# Mutating a minibinder against a bacterial ankyrin repeat protein

An arginine juts from a helix of the target, a bacterial ankyrin repeat-containing protein, placing a positive charge beside a hydrophobic patch and an acidic loop. An 81-residue minibinder is modelled against this site. All structures and outcomes here come from prediction, with no affinity measured.

Target sequence: MSKLENMIEEVYKQAKNGQWDQVLSDWKDIPLIEKRCSRYQKESSGWTFFHQAAYFGHETACRELIRLGASVNRRSREGKTAIDVAEERGYIDLANLLKRAFEKEGSLWVTPADPDLRPSSNRWDEANERRATEGMLVAYGGGVVRILTGKRYFVDSFERVLIETFAKPQ

Starting binder: GRPPLDEKLADRLVEEFLEFAKAYIKKHPGVTLGEVLDLGEDFAFDNIDDPYNAHEVAFEIKEEFAIFAAKHAKEYPVKLN

Computed backbone of the complex, before any changes:
Amino acid sequence: MSKLENMIEEVYKQAKNGQWDQVLSDWKDIPLIEKRCSRYQKESSGWTFFHQAAYFGHETACRELIRLGASVNRRSREGKTAIDVAEERGYIDLANLLKRAFEKEGSLWVTPADPDLRPSSNRWDEANERRATEGMLVAYGGGVVRILTGKRYFVDSFERVLIETFAKPQ
Amino acid sequence: GRPPLDEKLADRLVEEFLEFAKAYIKKHPGVTLGEVLDLGEDFAFDNIDDPYNAHEVAFEIKEEFAIFAAKHAKEYPVKLN
Repeated sequence: MSKLENMIEEVYKQAKNGQWDQVLSDWKDIPLIEKRCSRYQKESSGWTFFHQAAYFGHETACRELIRLGASVNRRSREGKTAIDVAEERGYIDLANLLKRAFEKEGSLWVTPADPDLRPSSNRWDEANERRATEGMLVAYGGGVVRILTGKRYFVDSFERVLIETFAKPQ
Repeated sequence: GRPPLDEKLADRLVEEFLEFAKAYIKKHPGVTLGEVLDLGEDFAFDNIDDPYNAHEVAFEIKEEFAIFAAKHAKEYPVKLN
């Protein structure tokens, strides 16, 4: 097992123990670890970081995972999603937020398999303006759209990138 | 603060990874670009103790391999998905 894999396992133990301030700090410090964590699934239970964040009712962590393109609908070995875990724990507002994040996953919005790609959405009613401080690649319509440094772009309330429907992928 | 990155070591590690990747591709027909990039990340973290510096070298390895793969696609083919 590589040193990086061991580090991801240690961050997962922190998440399981409820140490989410430390988890979020580690993710901010080392973005590659964050990206790997967003796709990590514990073999024995099938739990992900999303399941753990939901178990502790941690909305900020859940929103970060959505921004990274982690699937809200990933199932544990018992067949449970993060939504199910939030409901079982009594975190009804969080469960409703996660259901809303899952809604309207149309044909153009795809949870990216590659964690280096930003997710997209079509929720223009929730648009918030951003300006790119660095170049980014966005998963859209089965392809990739590039946003250059300095360009204006928009995101939905989950920080997923809004792509204009009349523009061709670049 | 974090320790400074040893630039000589970083350059050496990039070169060593590229040689490893060439051999790996020959031995594993059908390997994807993502699989090789993941190996580069693992390599950086296995060889550099400071995780921030390891992240920087991992980024450099991924960039250099992507450039190499585009240039040498016929001899060292990798699948894009």

At the start, the binder's helix 2 presents Asp38, Glu41 and Asp42 to that arginine, Arg36, while helix 3 lies against target Met7, Ile30 and Leu32. Each trial mutates the parent, meaning the best binder so far.

## D49W

Binder Asp49, in a loop, forms a salt bridge with target Lys3. Would you estimate that D49W improves, impairs or maintains binding?

It likely impairs binding, and the parent stays. The variant cannot be placed reliably. A bulky indole may be a poor substitute for a small polar group beside the lysine.

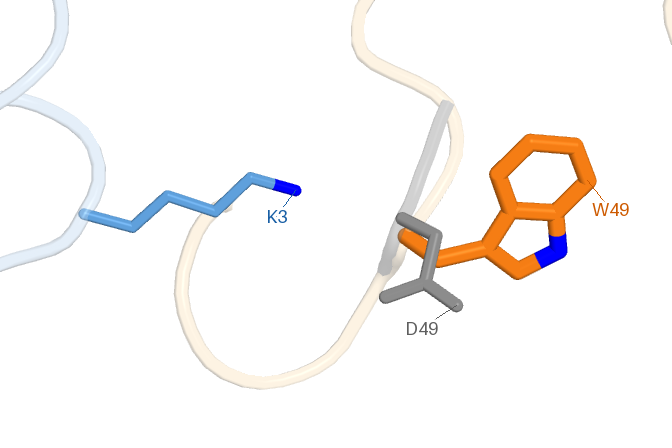
D49W beside target Lys3, with the old side chain gray, the new one orange and target residues blue. In every panel, a dashed line is a polar contact in that particular model; the text follows the consensus of the predictions, so the two can differ.

## D46E

Binder Asp46, in helix 2, rests against target Ser2 and hydrogen-bonds to the Lys3 backbone. Is binding up, down or flat after D46E?

About flat, by prediction, so the parent stays. Glu46 keeps the hydrogen bond, although neither it nor binder Asp42 now rests on Ser2. Asp42 also loses an unfavorable approach to target Glu5, so small effects may cancel.

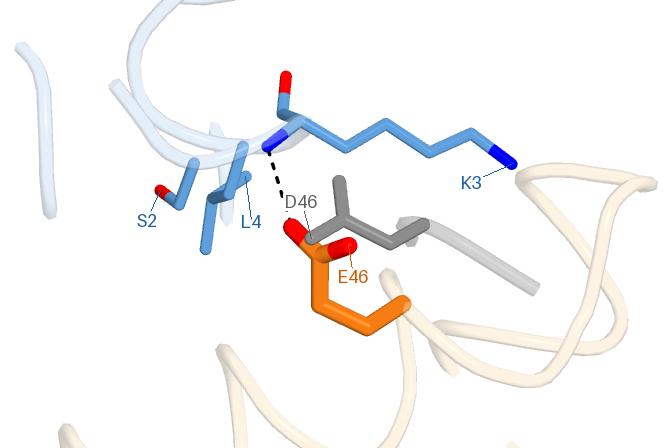
D46E with target Ser2, Lys3 and Leu4.

## E56R+A66K

Binder Glu56 and Ala66, both in helix 3, have no lasting contact with the target. How would E56R+A66K change engagement?

It greatly strengthens predicted engagement, and both mutations are carried forward. Lys66 forms salt bridges with target Asp114 and Asp116 and leans on the latter. Arg56 finds no steady partner, and binder Asp38 loses its backbone hydrogen bond to target Arg36. Pairing a positive charge with the acidic loop is a plausible cause, but this trial cannot separate the two mutations.

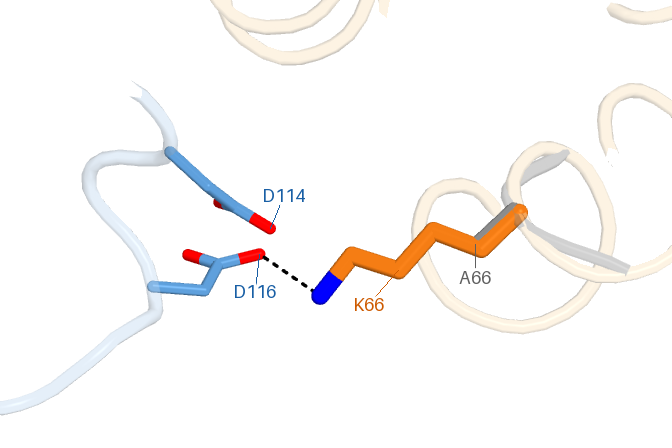
A66K with target Asp114 and Asp116, the old binder overlaid on the new pose.

## F45I

Binder Phe45, in helix 2, nestles against target Leu4, Met7 and Leu32. Say we introduce F45I: gain, loss or no real change in binding?

A large predicted loss, with no dependable pose. Isoleucine is hydrophobic too, but its shorter, branched shape probably cannot span the patch as the ring does.

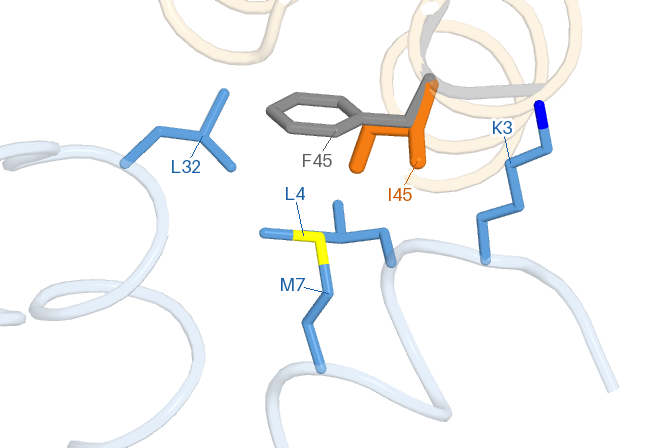
F45I overlaid on the parent's pose, with target Lys3, Leu4, Met7 and Leu32.

## L33N+D38W

In helix 2, binder Leu33 touches target Asp114, while binder Asp38 lies against target Arg36 and pairs with Arg39. Do you expect L33N+D38W to improve, impair or maintain binding?

It is expected to impair binding severely, and the binder's placement becomes uncertain. Lost leucine packing, a lost salt bridge or tryptophan's bulk could each contribute.

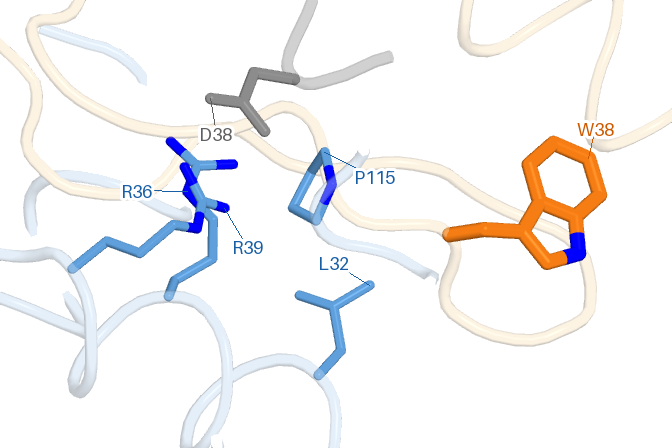
D38W overlaid on the parent's pose, with target Leu32, Arg36, Arg39 and Pro115.

## D49L

The binder's loop residue Asp49 still pairs with target Lys3. Up, down or flat: where does binding go after D49L?

Far down in the prediction, which settles on no clear pose. Leucine roughly resembles aspartate in shape, suggesting that polarity is what this position misses.

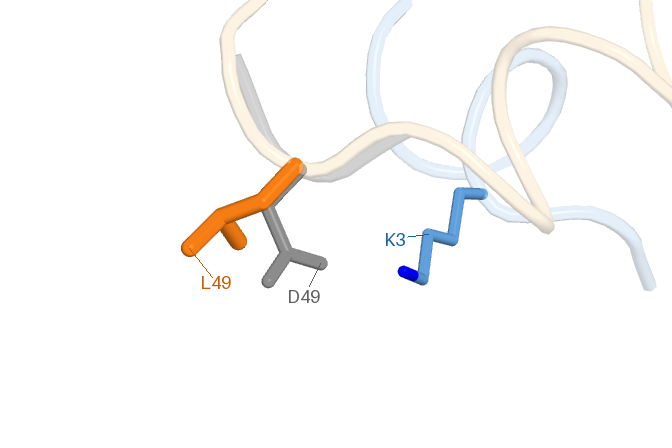
D49L overlaid on the parent's pose, with target Lys3.

## E63D+K66L

In the binder's helix 3, Glu63 has no steady partner, while Lys66 bridges target Asp114 and Asp116. What does E63D+K66L do to engagement?

It weakens modelled engagement. The pose shifts, with Asp63 forming a salt bridge to target Arg146 and Leu66 touching target Leu137. Binder Asp38 gains bonds to target Arg36 and binder His55 meets target Pro31, but binder Asp42 loses its hydrogen bond to target Ser2. The new contacts apparently fail to repay those lost.

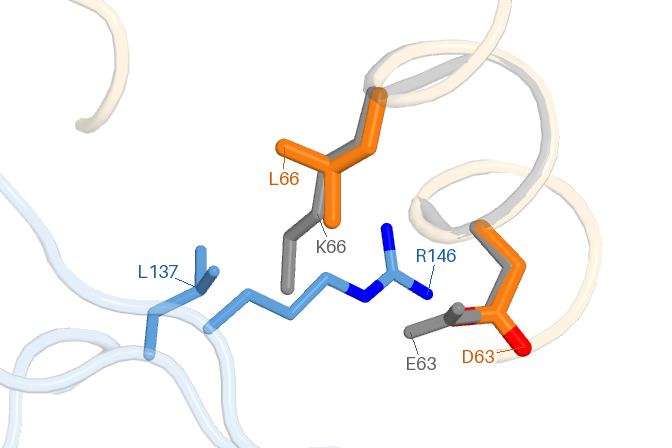
E63D+K66L with target Leu137 and Arg146, the old binder overlaid on the new pose.

## K66S

Suppose K66S alone replaces the binder lysine that pairs with target Asp114 and Asp116. Gain, loss or no real change?

A large computed loss. Ser66 makes no lasting contact. Binder Asp38 switches its salt bridge from target Arg39 to Arg36, and the hydrogen bond to target Ser2 again disappears. Serine probably lacks both the reach and the charge for the acidic loop, which supports a role for Lys66 in the earlier gain.

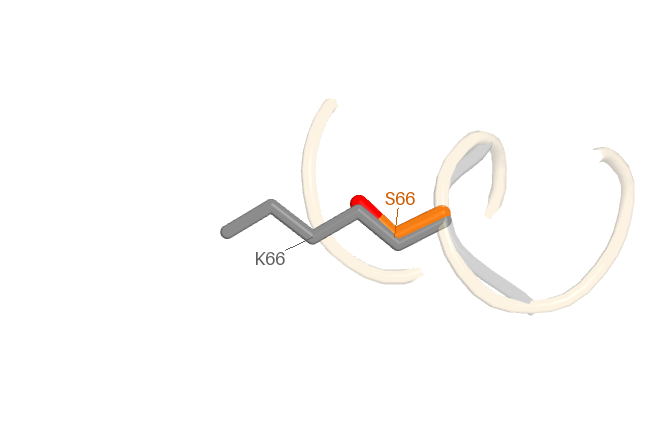
K66S, the old binder overlaid on the new pose, with no target residue near enough to draw.

## H55F

Binder His55, in helix 3, sits against target Ile30 and Leu32. Is H55F likely to improve, impair or maintain binding?

It is predicted to impair binding sharply, leaving no trustworthy pose. Despite the hydrophobic neighbors, this position may need a polar group, or may lack room for a larger ring.

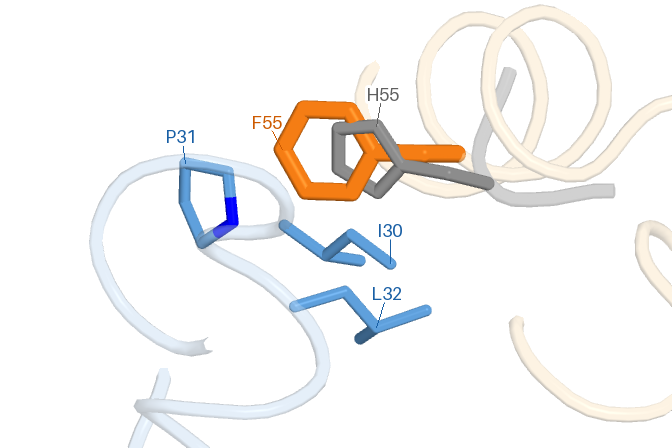
H55F with target Ile30, Pro31 and Leu32.

## K66L

Binder Lys66 both rests on target Asp116 and pairs with it and Asp114. Is binding up, down or flat after K66L alone?

Predicted binding is far down. Leu66 holds no steady contact, and relieving a like-charge approach between binder Lys62 and target Lys35 does not compensate. Hydrophobic bulk seems no replacement for charge here.

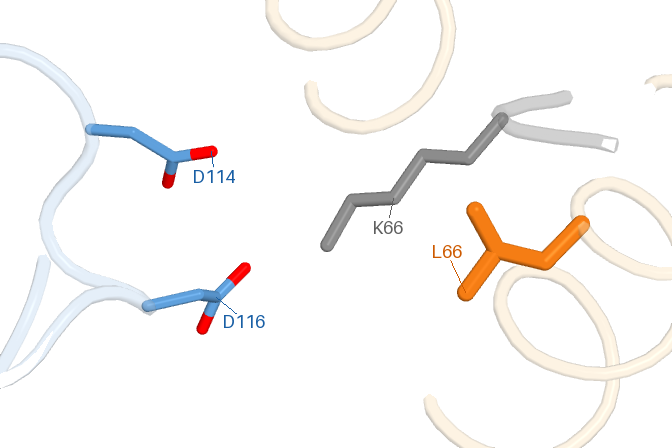
K66L with target Asp114 and Asp116.

## F45M

Binder Phe45 covers target Leu4, Met7 and Leu32. How would F45M, with its long, flexible side chain, change engagement?

It greatly weakens predicted engagement, and no reliable pose emerges. Taken with isoleucine, this suggests that the patch prefers a broad, rigid ring.

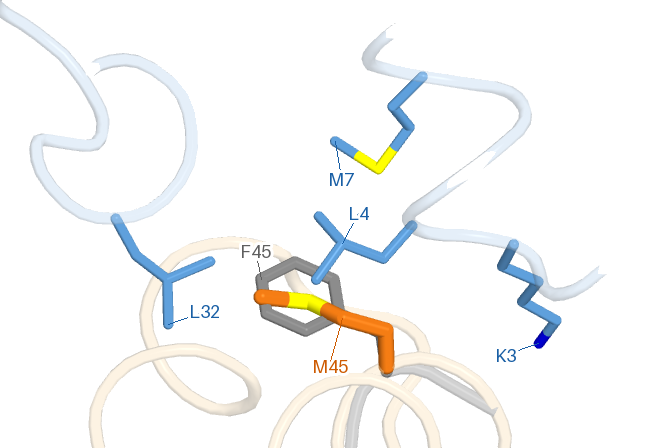
F45M overlaid on the parent's pose, with target Lys3, Leu4, Met7 and Leu32.

## G40A

Binder Gly40, in helix 2, has no steady contact with the target. Say we make G40A: gain, loss or no real change?

A predicted gain, and G40A joins the parent. Ala40 has no steady target partner either, so contacts do not explain the result. Alanine favors helices more than glycine does and may stabilize this one.

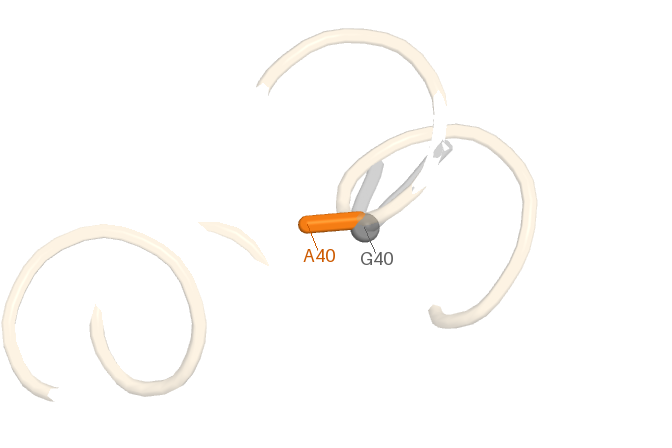
G40A, with no target residue near enough to draw.

## D49K

In the new parent, binder Asp49 hydrogen-bonds through its backbone to target Lys3. Would you estimate that D49K improves, impairs or maintains binding?

It likely impairs binding greatly, and the model cannot place the variant with confidence. Lysine could offer the same backbone bond, but its charge may repel Lys3, or the loop's shape may depend on aspartate.

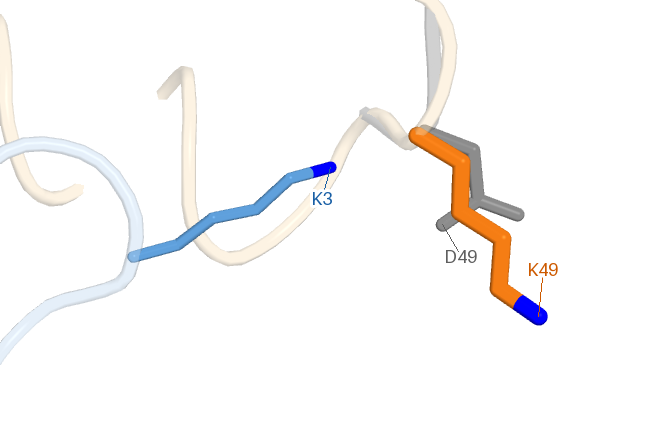
D49K overlaid on the parent's pose, with target Lys3.

## D38W+D49Q

Binder Asp38 touches target Arg36 and pairs with Arg39, while the backbone of binder Asp49 bonds to target Lys3. Up, down or flat after D38W+D49Q?

Down, as computed. Gln49 keeps the backbone bond, and Trp38 lies against target Arg36 and Pro115, its backbone bonding to Arg36. However, the Arg39 salt bridge is gone, and binder Leu33 and Lys66 both release target Asp114. These losses may outweigh the added packing, though neither mutation can be blamed alone.

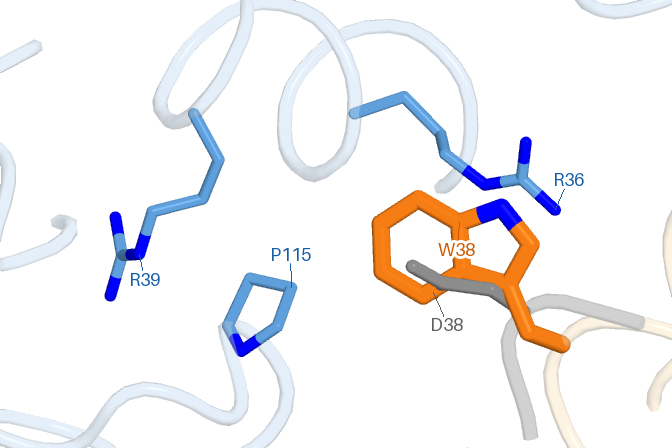
D38W with target Arg36, Arg39 and Pro115.

## E41K+D46E

Binder Glu41, in helix 2, touches target Leu32 and pairs with Arg36, but sits near the like charge of target Asp116. Binder Asp46 contacts target Ser2 and the Lys3 backbone. How would E41K+D46E change engagement?

Predicted engagement weakens greatly, with no dependable pose. Since D46E alone changed little in an earlier parent, E41K is the likelier cause, perhaps turning attraction to Arg36 into repulsion.

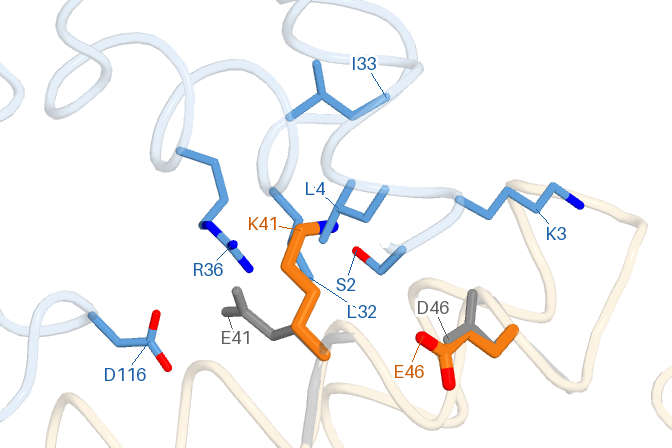
E41K+D46E overlaid on the parent's pose, with nearby target residues including Ser2, Lys3, Leu32, Arg36 and Asp116.

## G1M+K66L

Gly1, at the binder's N-terminus, has no lasting target contact, and binder Lys66 now pairs only with target Asp114. Suppose we introduce G1M+K66L: gain, loss or no real change?

A large predicted loss. Neither new residue engages the target steadily, and binder Leu33 also loses Asp114. This echoes K66L alone, so the missing lysine probably explains it.

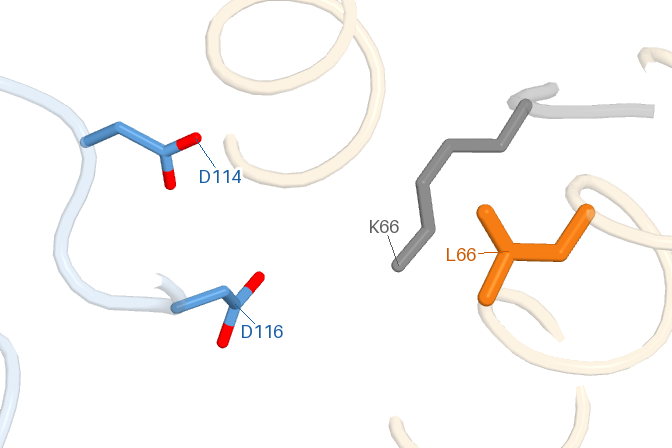
K66L with target Asp114 and Asp116.

## H55Q

Binder His55 still lies against target Ile30 and Leu32. Do you expect H55Q to improve, impair or maintain binding?

It is predicted to improve binding greatly, and the variant becomes the parent. Gln55 gives up Ile30 but stays against Leu32 and hydrogen-bonds to its backbone. The flexible amide probably satisfies a polar group among hydrophobic side chains, which phenylalanine could not do.

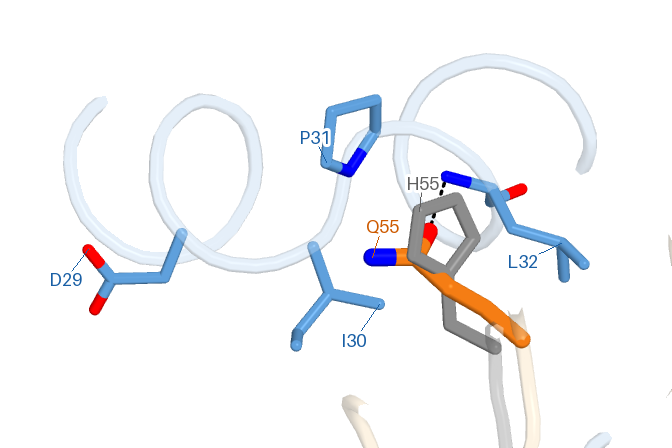
H55Q with target Asp29, Ile30, Pro31 and Leu32.

## G40A+H55Q+E56R+A66K

The best design overall carries these four mutations. Its interface is modelled with confidence, and its predicted binding is far better than the starting binder's.

Final binder: GRPPLDEKLADRLVEEFLEFAKAYIKKHPGVTLGEVLDLAEDFAFDNIDDPYNAQRVAFEIKEEFKIFAAKHAKEYPVKLN

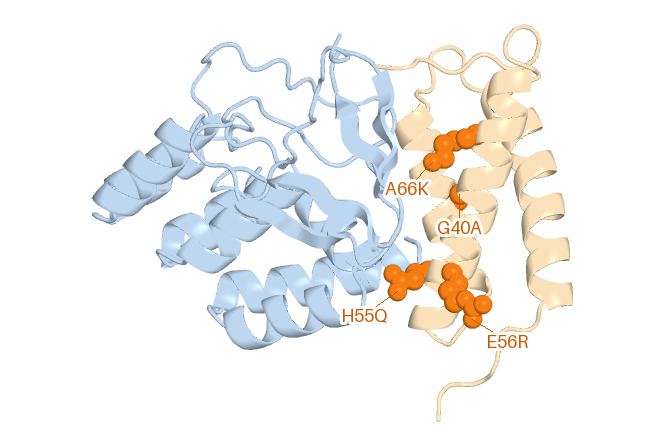
The final complex, with the target pale blue, the binder pale orange and side chains that differ from the start as orange spheres.

## What this target wants from a binder

The predictions favor phenylalanine at binder position 45, over target Leu4, Met7 and Leu32, and glutamine at 55, bonding to the Leu32 backbone. They also favor complementary charges: binder Lys66 at the acidic loop holding target Asp114 and Asp116, and binder Asp49 beside target Lys3. Alanine is preferred to glycine at binder position 40, possibly for helix stability.

Binder Asp38 and Glu41, facing target Arg39 and Arg36, appear worth keeping, although each was changed only alongside another mutation. Binder Asp42 and Lys62 add modelled salt bridges but were never varied, and position 46 accepts either acid.

The predictions argue against swapping the binder's ring at 45 for isoleucine or methionine, placing phenylalanine at 55, removing the charge at 66, or putting a hydrophobic or positive side chain at 49. A positive charge at 41 is probably also best avoided.